# Designing a minibinder for MraZ

The target is the bacterial transcriptional regulator MraZ.

Target sequence: MFLGQYEHSIDEKGRLTIPAKYRELLSDGAFITEGFDQNLMVLTSSAFTTISDRVNRMSMTDPTVRELKRMMFGRANQAEIDKAGRMLIPAYLRESAQLKTNIVVVGMGDYFEIWSSENWEHQNQHTSDSEANSRRFAAFDLSVR

Starting binder sequence: MTPEELLVELNEFAEDVKRDFTRRFWEVAFEEVRNQEAGGDPARQAEIDRKLAAIIEEFKEDLQAKARIERRIRAKIRAQQ

Here is the predicted structure of the unmutated complex.
Amino acid sequence: MFLGQYEHSIDEKGRLTIPAKYRELLSDGAFITEGFDQNLMVLTSSAFTTISDRVNRMSMTDPTVRELKRMMFGRANQAEIDKAGRMLIPAYLRESAQLKTNIVVVGMGDYFEIWSSENWEHQNQHTSDSEANSRRFAAFDLSVR
Amino acid sequence: MTPEELLVELNEFAEDVKRDFTRRFWEVAFEEVRNQEAGGDPARQAEIDRKLAAIIEEFKEDLQAKARIERRIRAKIRAQQ
Repeated sequence: MFLGQYEHSIDEKGRLTIPAKYRELLSDGAFITEGFDQNLMVLTSSAFTTISDRVNRMSMTDPTVRELKRMMFGRANQAEIDKAGRMLIPAYLRESAQLKTNIVVVGMGDYFEIWSSENWEHQNQHTSDSEANSRRFAAFDLSVR
Repeated sequence: MTPEELLVELNEFAEDVKRDFTRRFWEVAFEEVRNQEAGGDPARQAEIDRKLAAIIEEFKEDLQAKARIERRIRAKIRAQQ
């Protein structure tokens, strides 16, 4: 289980030291992808495999399934942790999460997040999904008429 | 607002919709990971399957709505040329 908050820094090559408590949890490997709040998400290989197996069983002839695959797999990377316990974060993911030198690692139980310290301090608003997307698209449609 | 500006806003909104869909899908996908780790309760699995199917169907409807609106905006752009 990924628990706690840790303040770390990322080096010039994009390497982040992984909390020592997390290293055993990632012994079979890790995957890194975009998170939900201008951050990054890191999962165990077993969790990523379970999810990818479900998605890969869906019909590839369905355009919606292909879009899901692009969003889930096209932005993911297998993360390698070196002997010193550091994980290389690819540049495109560092840019996506606006990562700078100061980083916060946040345990989320089943996965952990990587935040810029600035974004963590401000934390994106956690608004409810009170508006259905269908209503918002209808508003656009009316605007075009 | 011009049709060109509406197209930009539609595309920005569509990206928000994709992020929302991805978040909702991941939340249920983690329910599946936990269910498998707990031994795979069939009743729980059936609920997970239903939730994922509903989320995917809603996203399909959203993509179709975006496509219809985009075609109308582009038609207005062409009519201005």

All structures and effects on binding here are a prediction model's presumably reasonable guesses, and none has been measured.

## Mutant 1: E9G and F30R

The starting binder is the first reference, the design to beat. How do E9G and F30R, both in its first helix, change it?

Prediction: The mutant ranks about the same, so the reference stays. Glycine gives up most of the contact with target F140. Arginine loses the phenylalanine's packing against target M41 and L43, but keeps Y111 and forms a salt bridge with D110, which may compensate.

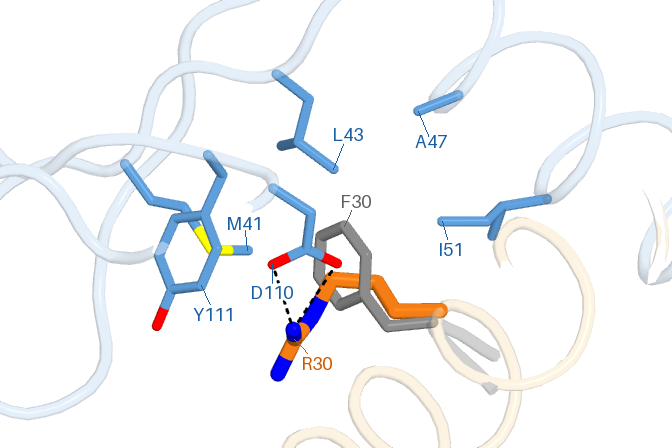
F30R is shown with the old side chain gray, the new one orange, and target residues including M41, L43, D110 and Y111 blue. Dashes in these pictures mark polar contacts in a single prediction; a bond that most other predictions lack is treated as absent in the text.

## Mutant 2: F13N and E15R

What follows from F13N and E15R in the binder's first helix?

Prediction: Modelled binding hardly changes, and neither mutation is kept. Binder F13 lies against target R136, F137 and F140. Asparagine still meets both rings and hydrogen-bonds to the backbone of target R135, perhaps offsetting its smaller surface. Binder position 15 loses only a glancing contact with target R75.

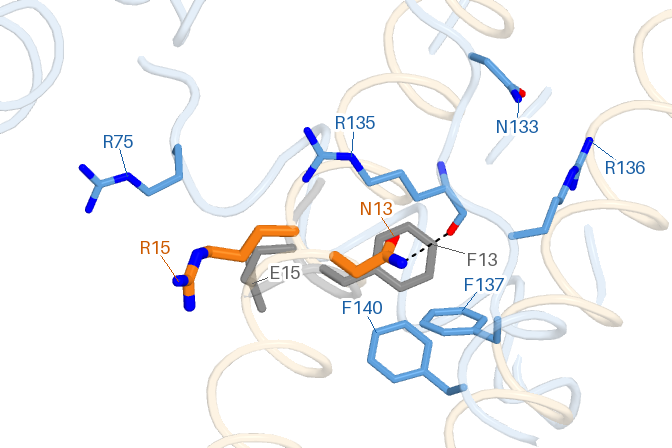
F13N and E15R appear with target R75, R135, R136, F137 and F140.

## Mutant 3: L6Q and F13L

How does the binder fare with L6Q and F13L, early in helix 1?

Prediction: It ranks level with the reference, which is retained. Leucine reaches the same target residues as F13 (R136, F137 and F140), suggesting that a ring is optional here. Glutamine rests on target V144, which the original leucine only brushes.

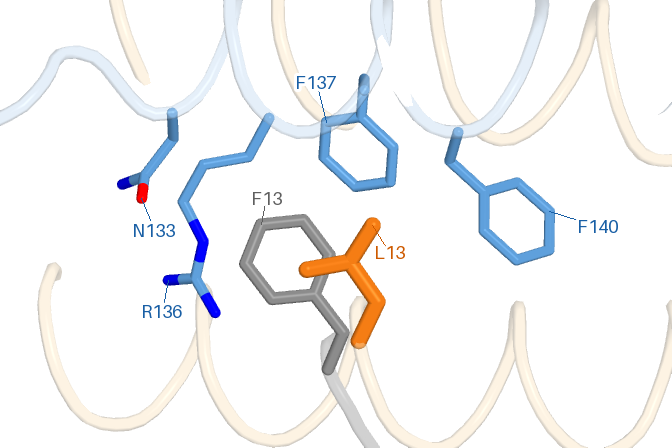
F13L is drawn beside target R136, F137 and F140.

## Mutant 4: L10E and V33A

What do L10E and V33A, far apart on helix 1, do together?

Prediction: The modelled interaction gets weaker, and both are dropped. Glutamate puts a charge where leucine covers target F137 and F140, and most of that contact disappears. Valine meets target A47, T50 and I51, whereas alanine reaches only T50. Either loss of hydrophobic packing could be responsible.

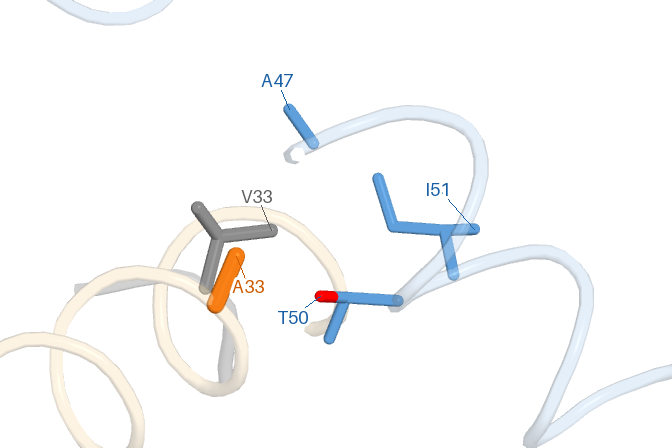
V33A is shown with target A47, T50 and I51.

## Mutant 5: Q36D and K76S

What is the effect of Q36D in helix 1 with K76S in helix 2?

Prediction: The ranking barely moves, and the reference stands. Binder Q36 hydrogen-bonds to target T50, and binder K76 to the backbone of target V144. Both bonds vanish, so they seem to contribute little, as is common where water can take a partner's place.

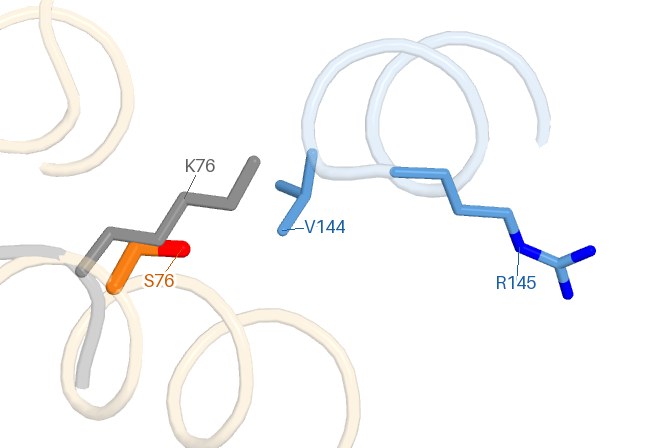
K76S appears beside target V144 and R145.

## Mutant 6: Q36I and K60R

How does Q36I in helix 1, paired with K60R in helix 2, compare?

Prediction: This mutant ranks better and becomes the reference. Lysine simply rests against target T64, while arginine also hydrogen-bonds to it and forms a salt bridge with target D62. Isoleucine gives up the hydrogen bond to target T50. Arginine's ability to engage two partners is the likelier cause, though the mutations are not tested separately.

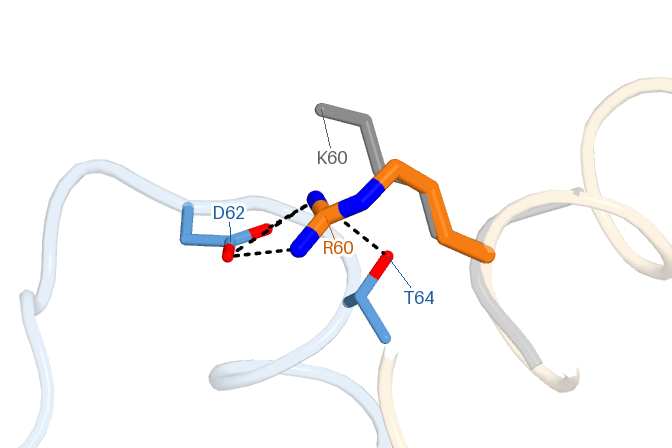
K60R is drawn with target D62 and T64.

## Mutant 7: K18M

What happens with K18M alone, midway along helix 1?

Prediction: By the model, binding is about as likely as before, and lysine stays. Methionine loses the salt bridge to target E67 but lies against both E67 and M71. Nonpolar contact can apparently stand in for the charge pair.

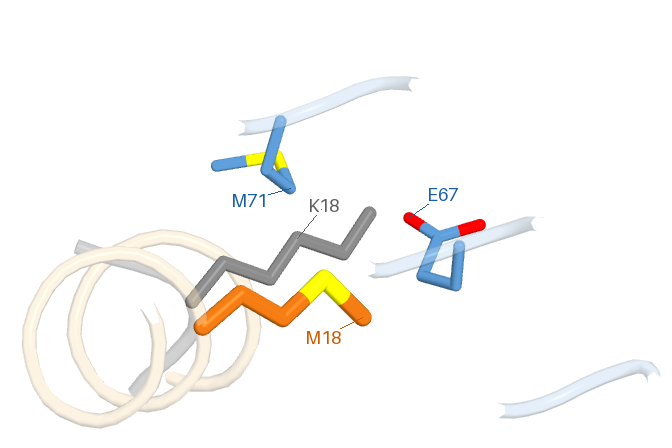
K18M is shown beside target E67 and M71.

## Mutant 8: K18L and V33S

Where do K18L and V33S, both in helix 1, leave the binder?

Prediction: It ranks worse, so the reference holds. Leucine makes the same exchange at target E67 and M71 as the tolerated methionine. Suspicion therefore falls on serine, which, like alanine in mutant 4, keeps target T50 but loses A47 and I51.

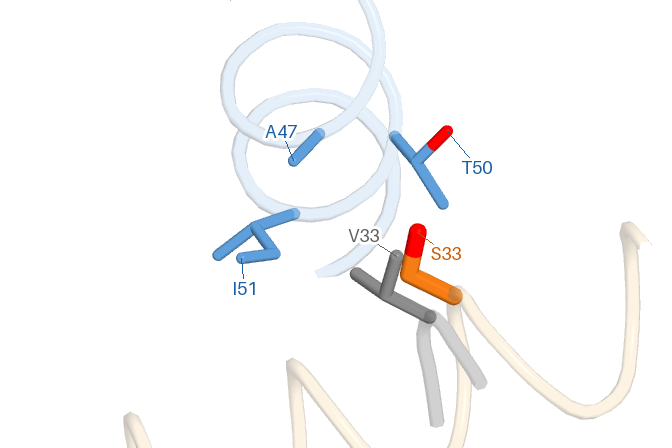
V33S appears with target A47, T50 and I51.

## Mutant 9: L10F and I36L

What comes of combining L10F and I36L in helix 1?

Prediction: The model finds binding more likely, and both mutations enter the reference. Phenylalanine meets target F137 and F140 just as leucine does, but its broad ring may fit these aromatic neighbours better. Binder L6 also settles onto target F140. Binder position 36 only grazes target T50 with either side chain.

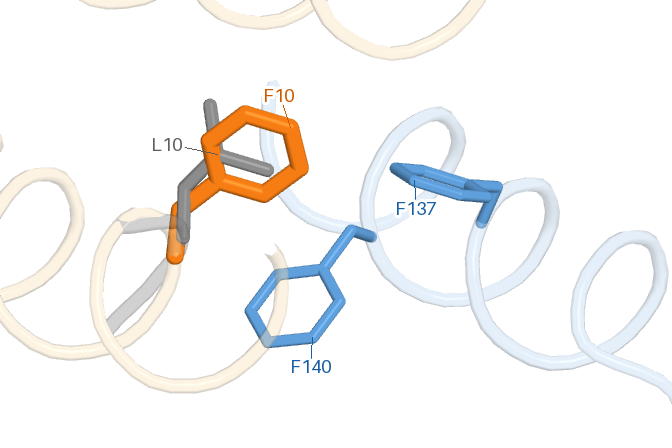
L10F is drawn beside target F137 and F140.

## Mutant 10: F10L

What if F10L restores the leucine while binder L36 remains?

Prediction: The modelled interaction weakens, so F10 is kept. Leucine still touches target F137 and F140, but binder L6 loses its packing against F140. This single mutation isolates position 10 and supports phenylalanine as the source of the previous gain.

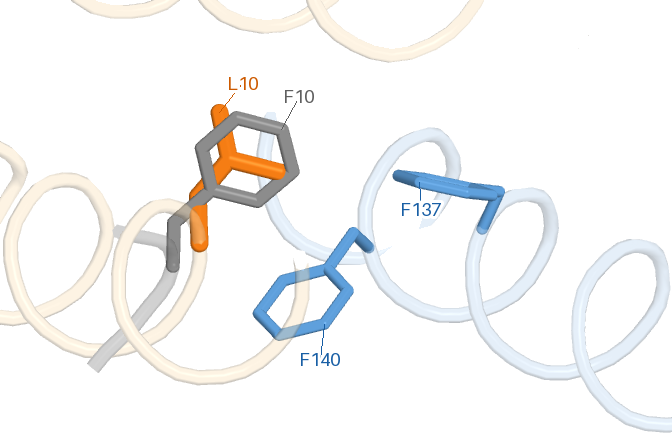
F10L is shown with target F137 and F140.

## Mutant 11: E9L and F59V

How does the binder respond to E9L in helix 1 and F59V in helix 2?

Prediction: It ranks far worse, and neither is carried forward. Leucine increases contact with target F140. Binder F59, however, spans target T64, E67 and L68, and the shorter valine reaches only T64. That lost packing is the probable cause, although E9L may share the blame.

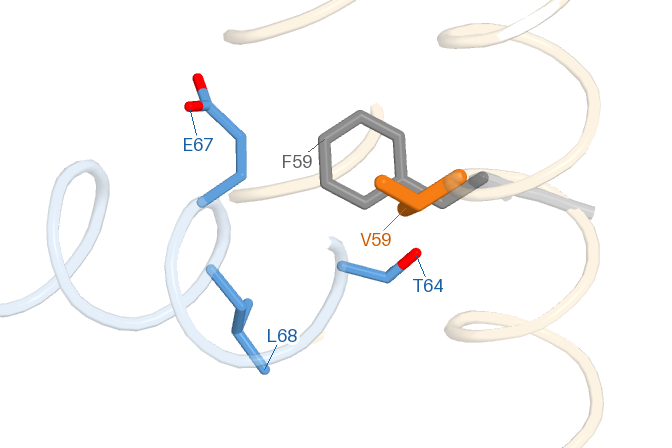
F59V appears beside target T64, E67 and L68.

## Mutant 12: K18E and R60V

What results from K18E in helix 1 together with R60V in helix 2?

Prediction: Binding becomes much less likely by the model, and the reference is unchanged. Glutamate replaces the salt bridge to target E67 with two neighbouring negative charges. Valine still touches target T64, but loses the hydrogen bond to it and the salt bridge to target D62. Repulsion and lost polar bonds may both contribute.

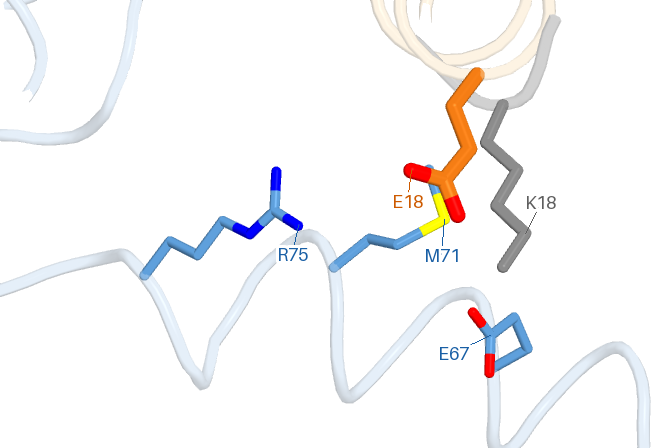
K18E is drawn with target E67, M71 and R75.

## Mutant 13: V17I and A29L

What do the larger side chains of V17I and A29L do in helix 1?

Prediction: The mutant roughly ties with the reference and is set aside. Alanine touches only target I51, while leucine also reaches R54, V55 and M72. Isoleucine loses the valine's contacts with target N133 and F137, and binder F25 and L52 lose packing against target V55 and R54, respectively. Gains and losses may cancel.

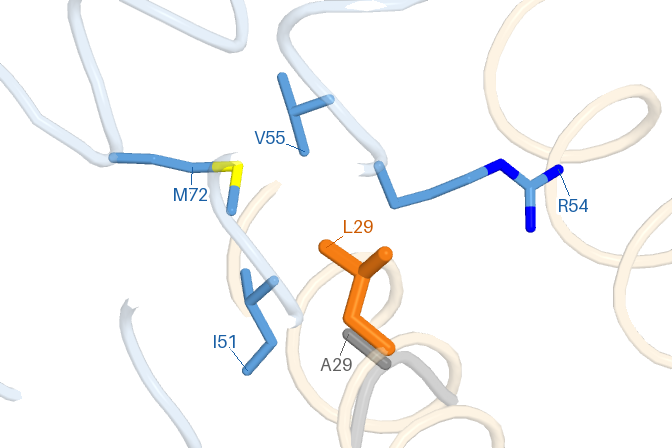
A29L is shown among target I51, R54, V55 and M72.

## Mutant 14: F21D

How does F21D, an aromatic-to-acidic mutation in helix 1, turn out?

Prediction: The modelled interaction gets stronger, making this the reference. Phenylalanine only skims target N133, aspartate has no consistent target contact, and binder W26 loses its packing against target L43. The contacts do not explain the gain.

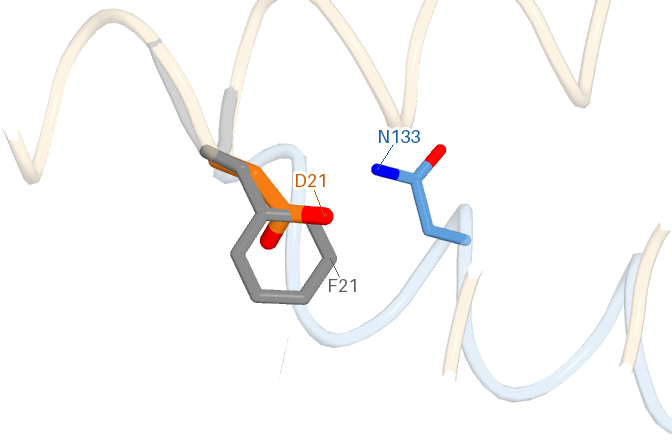
F21D appears with target N133.

## Mutant 15: F13N and F30M

What happens when F13N and F30M replace two rings in helix 1?

Prediction: The rank is essentially unchanged, and both phenylalanines stay. Asparagine keeps target F140 but loses R136 and F137. Methionine holds target L43, I51 and D110 while losing M41 and Y111. Despite their broad contacts, neither ring seems essential, in line with mutants 1 to 3.

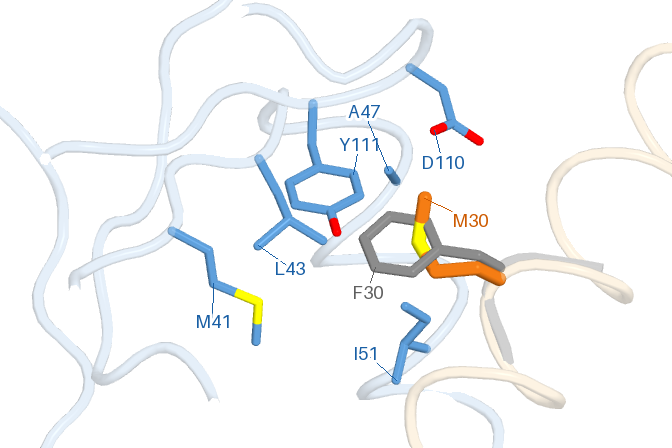
F30M is drawn among target M41, L43, I51, D110 and Y111.

## Mutant 16: L36F and I73L

How do L36F in helix 1 and I73L in helix 2 affect the binder?

Prediction: Modelled binding holds steady, and the reference remains. Phenylalanine, like leucine, scarcely reaches target T50, so its extra bulk appears unused. At binder position 73, either hydrophobic side chain rests on target V144.

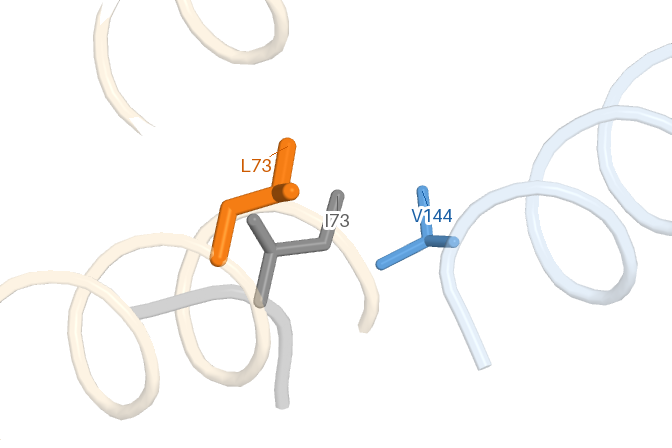
I73L is shown beside target V144.

## Mutant 17: D49N

What does D49N, which removes a charge from helix 2, do?

Prediction: The mutant ranks much like the reference and is not adopted. The salt bridge to target R54 becomes a hydrogen bond, which seems an adequate substitute.

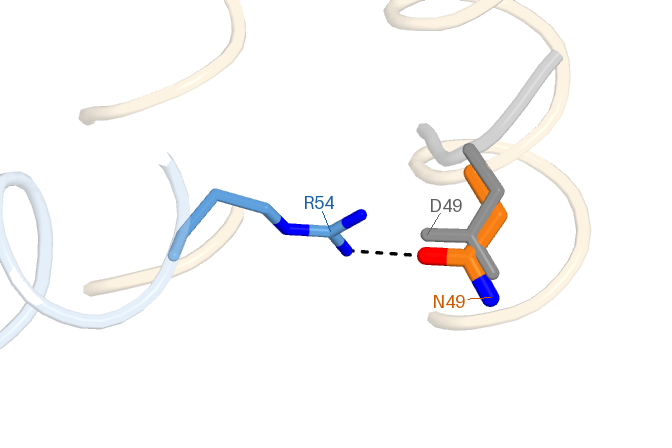
D49N appears with target R54.

## The best design

Mutant 14 is the best overall. It carries L10F, F21D, Q36L and K60R, and ranks far better than the starting binder.

Final sequence: MTPEELLVEFNEFAEDVKRDDTRRFWEVAFEEVRNLEAGGDPARQAEIDRKLAAIIEEFREDLQAKARIERRIRAKIRAQQ

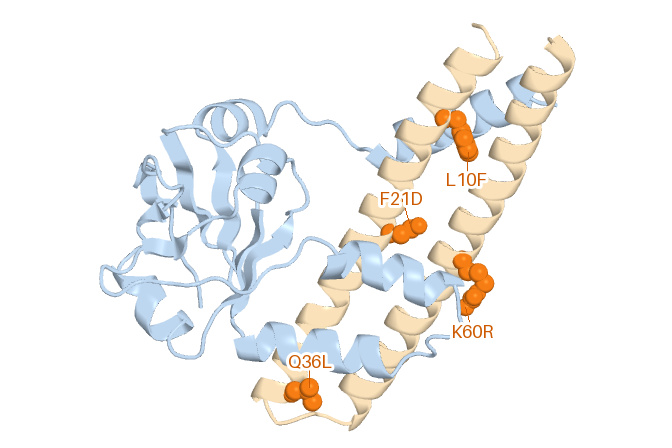
The final complex shows the target in pale blue and the binder in pale orange, with side chains that differ from the start as orange spheres.

## What MraZ wants from a binder

The predictions favor hydrophobic packing at several separate patches. The clearest preference is phenylalanine at binder position 10, against target F137 and F140. Paired mutations also point to a large side chain at binder position 59, across target T64, E67 and L68, and to valine at binder position 33, against target A47, T50 and I51. Binder F25 and W26 make broad contacts around target M72, but their importance is untested.

Among polar residues, the predictions appear to favor arginine at binder position 60, for target D62 and T64. They also prefer aspartate to phenylalanine at binder position 21, for no evident interface reason. Binder position 18, beside target E67 and M71, accepts lysine or methionine, and binder positions 13, 30 and 36 tolerate varied chemistry.

The changes to avoid, each inferred from paired mutations, are shrinking binder positions 33 or 59, putting an acid at 10 or 18, and replacing the arginine at 60 with a short nonpolar side chain.